Student: One aspartate on a target helix meets all three CDR loops of the starting nanobody. The target is coenzyme PQQ synthesis protein D from Hydrogenobacter thermophilus: MIEYEKIPILKKGVVLRETANRKLLLIPEGYIELDDVSWDILRRCDGTKKLGEIIEELKSVYTGDPKIIEEDTLQLLMELKKECLLDFFSS

The starting nanobody is: QVQLQESGGGLVQPGGSLRLSCAASGRISSTYVASWFRQAPGKEREFVAVAYGFAGYTFYADSVQGRFTVSRDDAKNTVYLQMNSLKPEDTAVYYCAIRPRSIFRPEYLYWGQGTQVTVSS

Predicted complex (target, then binder):
Amino acid sequence: MIEYEKIPILKKGVVLRETANRKLLLIPEGYIELDDVSWDILRRCDGTKKLGEIIEELKSVYTGDPKIIEEDTLQLLMELKKECLLDFFSS
Amino acid sequence: QVQLQESGGGLVQPGGSLRLSCAASGRISSTYVASWFRQAPGKEREFVAVAYGFAGYTFYADSVQGRFTVSRDDAKNTVYLQMNSLKPEDTAVYYCAIRPRSIFRPEYLYWGQGTQVTVSS
Repeated sequence: MIEYEKIPILKKGVVLRETANRKLLLIPEGYIELDDVSWDILRRCDGTKKLGEIIEELKSVYTGDPKIIEEDTLQLLMELKKECLLDFFSS
Repeated sequence: QVQLQESGGGLVQPGGSLRLSCAASGRISSTYVASWFRQAPGKEREFVAVAYGFAGYTFYADSVQGRFTVSRDDAKNTVYLQMNSLKPEDTAVYYCAIRPRSIFRPEYLYWGQGTQVTVSS
């Protein structure tokens, strides 16, 4: 169960990079090209914000069902956690 | 498991409009990514539009930008394609496709059977 009071952070060696209008997630094995929404979510995971704060920011930026915005965000972050590219820390 | 059914195709005059629907049955995540593709006779299937779980993030092929609008009604598990200012080159079989919200393996898992759109006088 994910706690909204925890702080999501990309792990060491996992870096966001923008070049030539491409948004990339650099990982030890190579890179993954990101869509704009995934980029926007992950750039907020810089170690300074709780998960709950990130979700509220996204709800204020995007015009959609707040439950779907939250579910999409969680699914992305949990996918990265499962692959050992992101983790959650207590503040 | 998930079945997709397109509807709303038909014959329409140039400059006309059609609204395609793609109804999903079965259990699907609200975060899935839905797209429209089309294939004209003798041509490769081409991307038309995509809708993410966030309303307001949509993307269109250059050939339809400004004329087509993709949307989702999550209460009905239905994706729509509003097609305005139709041209003869829009004639094709239109397919709805769904893939999971994943950045590692974004393969479309479910495809509809297609609906014919014909733009002719």

Tutor: That is the target's Asp72, numbering sequentially along each chain rather than by an antibody scheme. It touches the binder's Thr31 in CDR1, Phe54 in CDR2 and Arg101 in CDR3. All structures and binding outcomes here are computed, not measured.

Student: Which better describes the binder's Tyr52Arg variant: stronger or weaker?

Tutor: Much stronger, by prediction. Tyrosine hydrogen-bonds to and rests against the target's Asp35. Arginine forms salt bridges to both Asp35 and Asp72 and touches Val37, so its positive charge probably suits this acidic pair. This becomes the parent sequence.

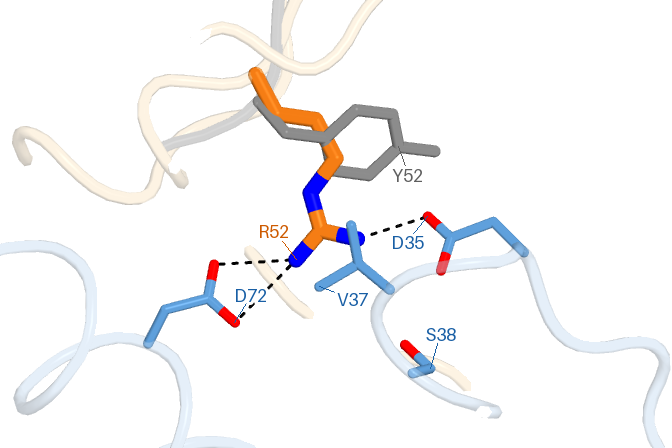
Tyr52Arg near Asp35, Val37 and Asp72, with the old side chain gray, the new one orange and target residues blue. Here and below, any dashes link polar atoms that lie close in one sampled model; only those that persist from model to model count as bonds in the text.

Student: Is Phe104His bad news for binding?

Tutor: Yes, predicted binding falls sharply. The phenyl ring lies against the target's Ile32, Glu79, Leu80, Glu83 and Leu85. Histidine yields no reliable pose, and is probably too polar for this largely greasy patch.

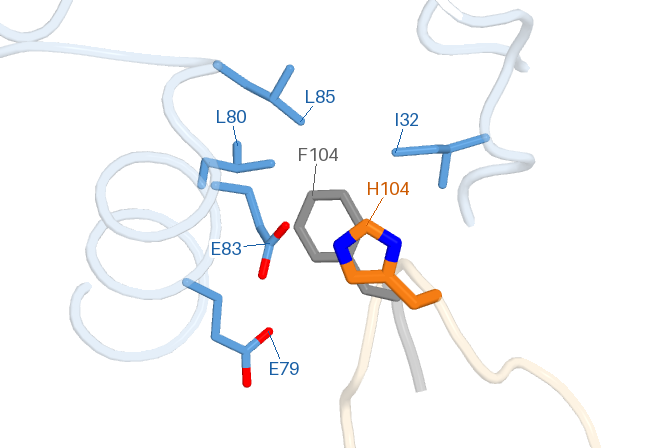
Phe104His near the target's Ile32, Leu80 and Leu85.

Student: Arg52Asn+Phe54Val would impair recognition. True?

Tutor: True, severely in the model. Asn52 trades both salt bridges for a hydrogen bond to Asp35. Val54 touches the target's Ile68 and Asp72 but loses the ring's contacts with Val37, Tyr62 and Ile69. The binder's Arg101 gains a bridge to Asp35, yet either substitution could explain the decline.

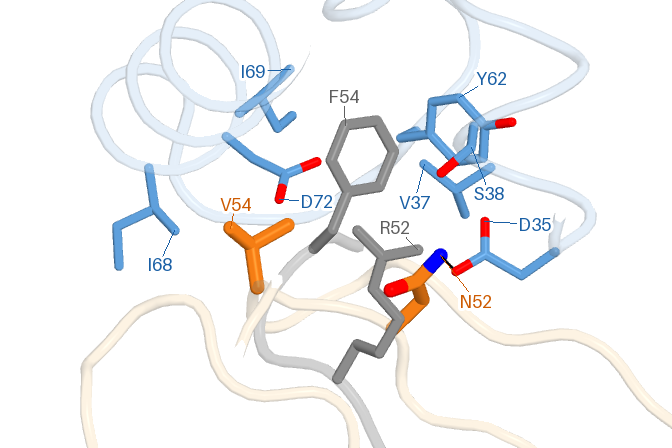
Arg52Asn+Phe54Val near the target's Asp35, Val37, Tyr62 and Asp72.

Student: Arg105Asn: good idea or bad?

Tutor: Bad; expected binding drops steeply, and the model cannot place the variant confidently. Arg105 has no stable target contact, so contacts don't explain this. Its charge may complement the target's nearby glutamates.

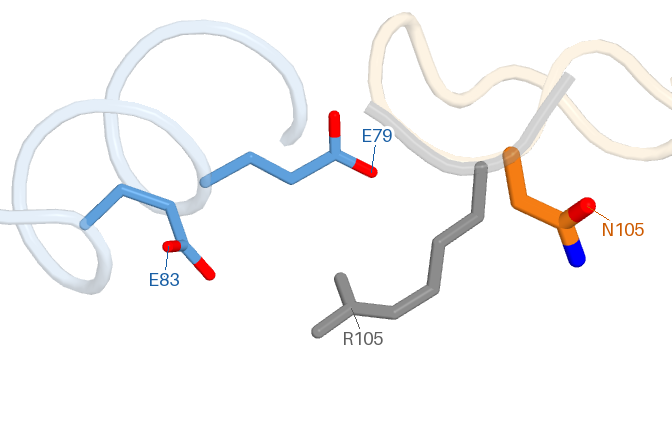
Arg105Asn with the target's Glu79 and Glu83.

Student: Does Ala55Leu improve recognition?

Tutor: No, predicted recognition worsens greatly. Alanine sits against the target's Tyr62, while leucine leaves the pose uncertain, perhaps because there is little room.

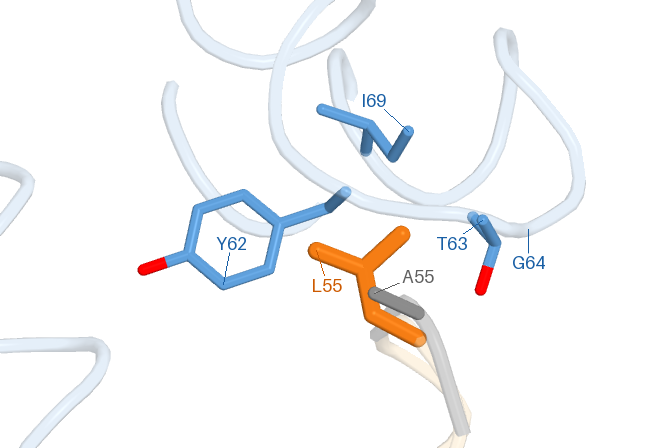
Ala55Leu near the target's Tyr62, Thr63 and Ile69.

Student: With Ser30Tyr, would the binder hold on more firmly?

Tutor: No, far less firmly, the model suggests. Serine touches the target's Ile68 and hydrogen-bonds to Glu71. No dependable pose emerges with tyrosine, whose ring may be too bulky.

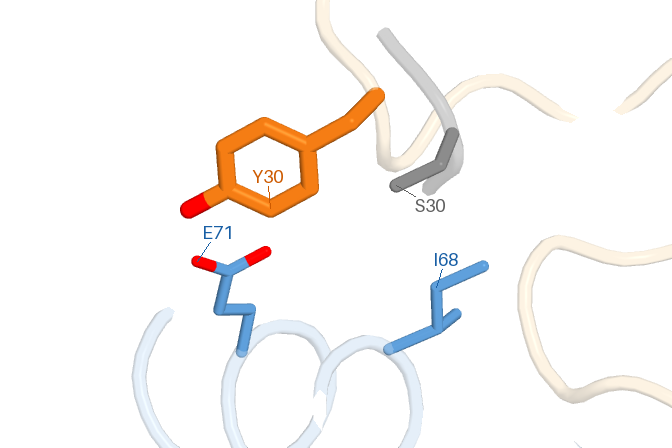
Ser30Tyr beside the target's Ile68 and Glu71.

Student: Is Ser102His stronger or weaker than the parent sequence?

Tutor: Much weaker, as computed. Serine hydrogen-bonds to the target's Glu79, and the histidine variant has no convincing placement. A small hydroxyl may fit where a ring cannot.

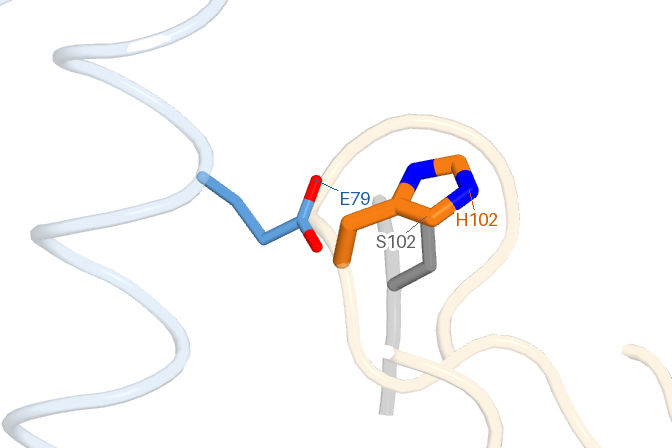
Ser102His beside the target's Glu79.

Student: Is Ala55Gly+Phe59Arg bad news?

Tutor: No, it's good news for predicted binding. Glycine only grazes the target's Tyr62, Thr63 and Ile69, but neighbouring Phe54 now also reaches the target's Ile41 and Leu58. Neither residue at binder position 59 makes a lasting contact. Removing the methyl may let the ring settle deeper, though neither substitution can take sole credit. Both enter the parent sequence.

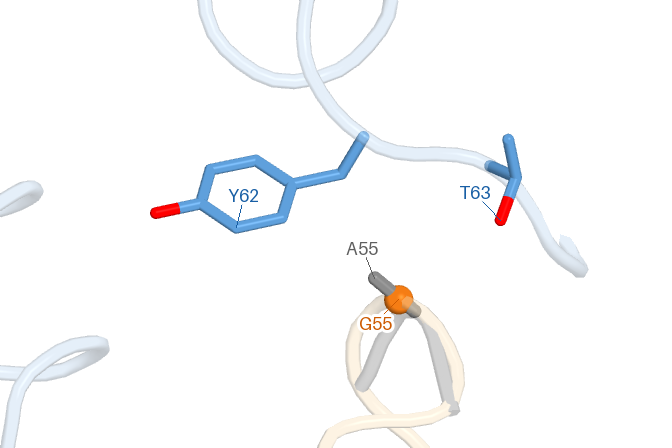
Ala55Gly beside the target's Tyr62 and Thr63.

Student: Ser30Asn would impair recognition. True?

Tutor: Not true; modelled recognition stays about level. Both small polar residues touch the target's Ile68. The parent sequence keeps serine.

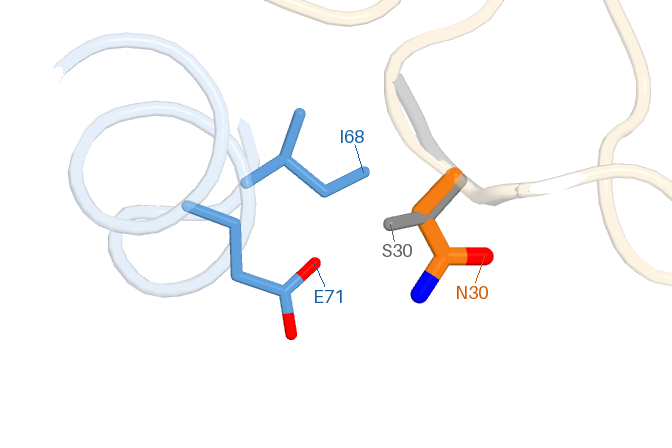
Ser30Asn beside the target's Ile68 and Glu71.

Student: Phe54Gly+Tyr57Phe: good idea or bad?

Tutor: Bad; predicted affinity plunges, with no trustworthy pose. Glycine removes the ring from a pocket formed by the target's Val37, Ile41, Leu58, Tyr62, Ile69 and Asp72. Tyr57, which rests on Asp36 and Val37, loses its hydroxyl. The emptied pocket seems the likelier cause, but the effects aren't separated.

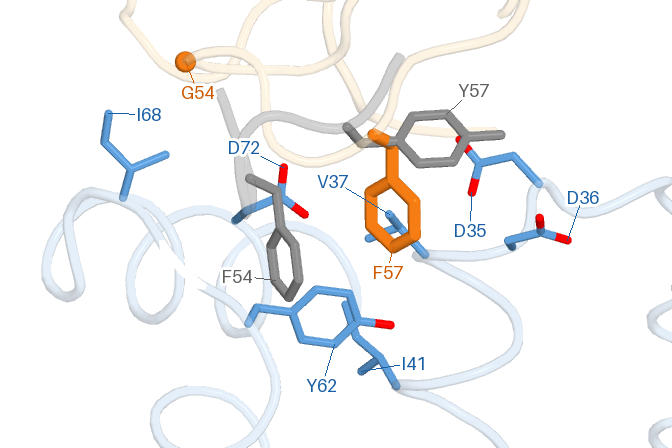
Phe54Gly+Tyr57Phe laid onto the parent sequence's pose, near the target's Asp36, Val37, Ile41 and Tyr62.

Student: Does Arg52Asn alone improve recognition?

Tutor: No, computed recognition is far worse. Shorter, neutral asparagine loses both salt bridges and merely brushes Asp35 and Val37. A new backbone hydrogen bond between the binder's Gly56 and the target's Thr63 apparently cannot compensate.

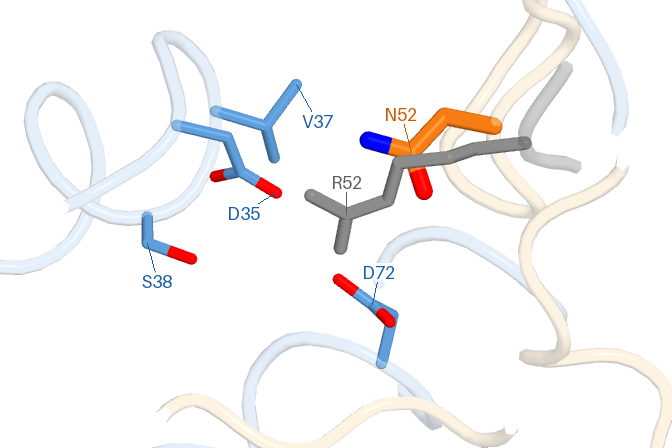
Arg52Asn near the target's Asp35, Val37 and Asp72.

Student: Would going back with Arg52Tyr give a firmer hold?

Tutor: No, a much looser one is expected. Tyrosine recovers its hydrogen bond to Asp35 but bridges neither aspartate, and the binder's Arg101 loses contact with the target's Leu76. Both neutral residues at position 52 thus point to the value of charge.

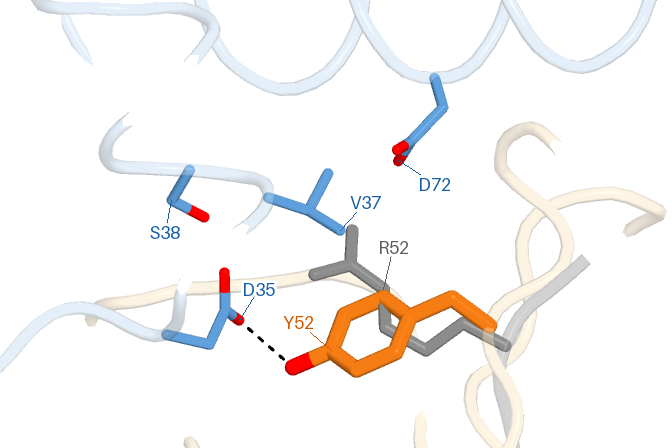
Arg52Tyr near the target's Asp35 and Asp72.

Student: Is the Ser30Val design stronger or weaker?

Tutor: Far weaker, by prediction. Valine touches the target's Ile68 just as serine does, so contacts don't account for it. Since asparagine is tolerated and tyrosine is not, the position may need something both small and polar.

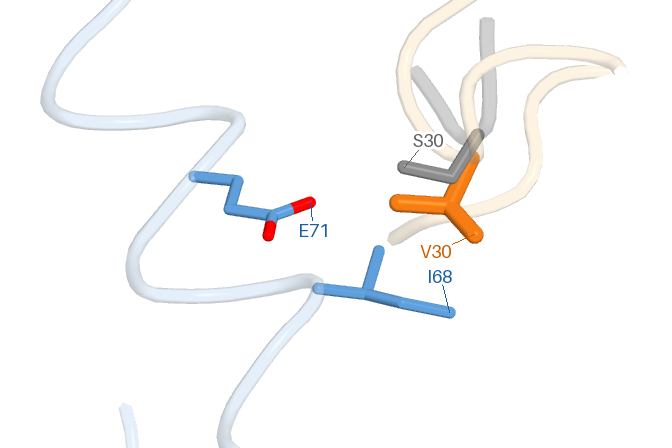
Ser30Val beside the target's Ile68 and Glu71.

Student: Is Gly55Leu bad news?

Tutor: Yes, modelled binding suffers badly. Leucine meets the target's Gly64, and the binder's Tyr57 picks up Asp35, but Phe54 loses Ile41 and Leu58. This supports the inference that bulk at position 55 keeps the ring from seating fully.

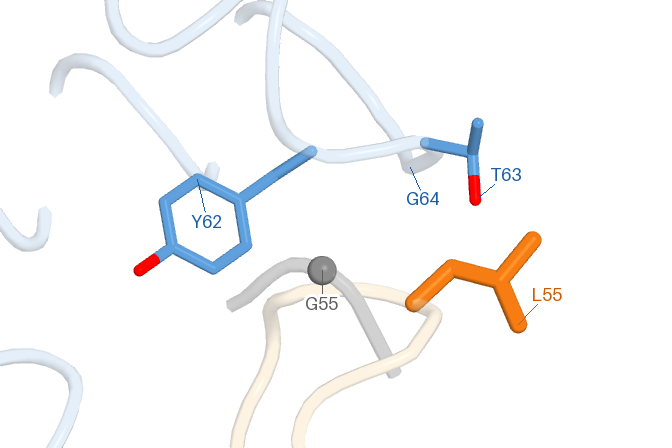
Gly55Leu near the target's Tyr62, Thr63 and Gly64.

Student: Arg101Glu would impair recognition. True?

Tutor: True, and heavily so in the prediction. Arginine forms a salt bridge to the target's Asp72, hydrogen-bonds to Ser38 and lies against Leu76. Glutamate loses these and, despite a backbone hydrogen bond to Gln75, brings negative charge close to Asp35, which likely repels it.

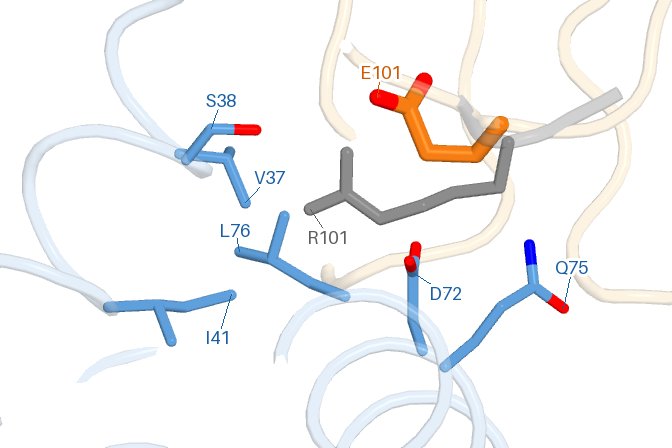
Arg101Glu near the target's Ser38, Asp72, Gln75 and Leu76.

Student: Thr31Ser+Phe54Leu: good idea or bad?

Tutor: Bad; computed binding drops a long way and the pose is unresolved. Thr31 touches the target's Glu71 and Asp72 and hydrogen-bonds to Gln75. Serine lacks its methyl, and leucine may fill the pocket less well than Phe54. Either could be responsible.

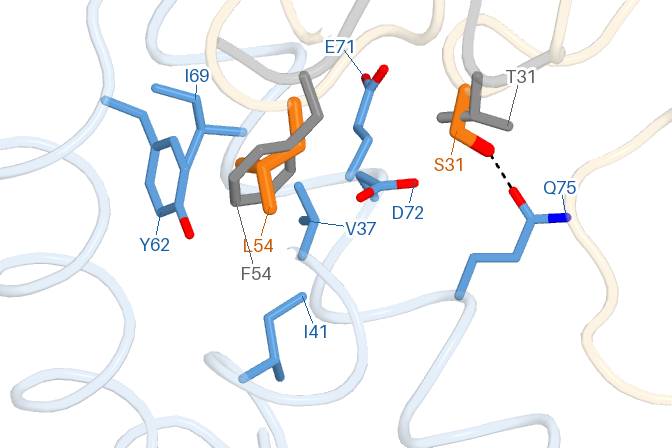
Thr31Ser+Phe54Leu near the target's Val37, Tyr62, Asp72 and Gln75.

Student: Does Pro100Glu improve recognition?

Tutor: Yes, predicted recognition improves. Neither residue contacts the target consistently, so the interface offers no explanation. Replacing rigid proline might help CDR3 take its shape. Glu100 joins the parent sequence.

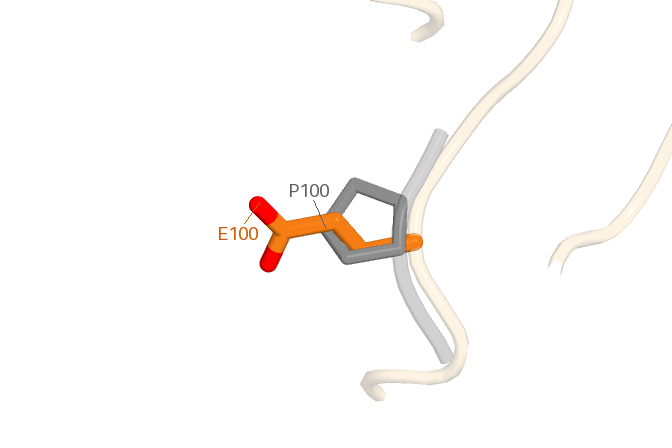
Pro100Glu, with no target residue close enough to be drawn.

Student: With Phe54His+Ser102Asn, would the binder hold on more firmly?

Tutor: No, much less firmly in the model. His54 keeps most pocket contacts and hydrogen-bonds to the target's Asp72, but loses Leu58. Asn102 touches Glu79 without serine's hydrogen bond. The binder's Arg101 gains a salt bridge to Glu79 while losing a hydrogen bond to Asp72's backbone. Burying a polar ring may be costly, though neither substitution is isolated.

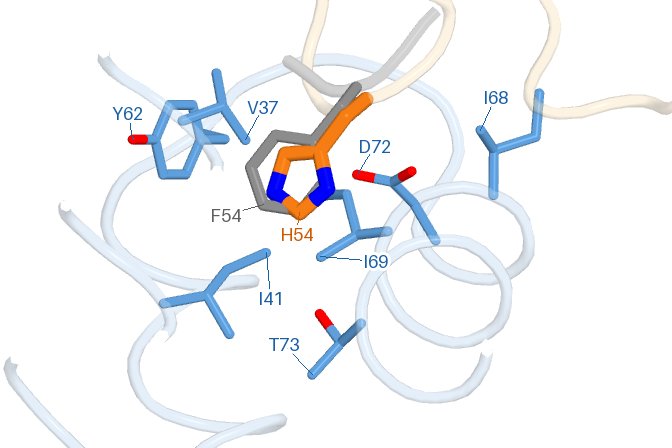
Phe54His near the target's Val37, Ile41, Tyr62 and Asp72.

Student: Which design comes out best overall?

Tutor: Tyr52Arg+Ala55Gly+Phe59Arg+Pro100Glu, predicted to bind far better than the start, with a confidently modelled interface: QVQLQESGGGLVQPGGSLRLSCAASGRISSTYVASWFRQAPGKEREFVAVARGFGGYTRYADSVQGRFTVSRDDAKNTVYLQMNSLKPEDTAVYYCAIRERSIFRPEYLYWGQGTQVTVSS

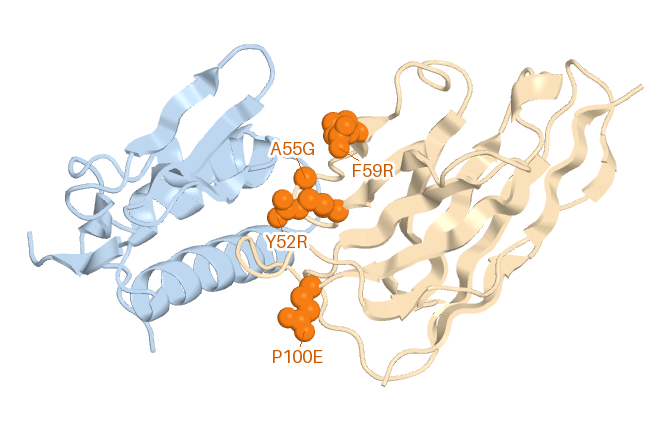
The final complex, target pale blue and binder pale orange, with side chains that differ from the start as orange spheres.

Student: What does this target want from a binder?

Tutor: The predictions favor arginines at binder positions 52 and 101, facing the acidic region around the target's Asp35 and Asp72. They favor phenylalanines on the hydrophobic patches: Phe54, with tiny Gly55 beside it, in the pocket around Val37, Ile41 and Leu58, and Phe104 against Ile32, Leu80 and Leu85. The binder's Ile103, never varied, also covers Ile32, Leu34, Leu76 and Leu80.

Around these, they favor a small polar residue at 30 and serine at 102, while the binder's Thr31 and Tyr57 hydrogen-bond to the target's Gln75 and Asp36. Arg105 and Glu100 are preferred despite lacking steady contacts. The changes to avoid are neutral residues at 52, negative charge at 101, bulk at 30, 55 or 102, histidine at 104, and probably anything smaller or more polar than phenylalanine at 54.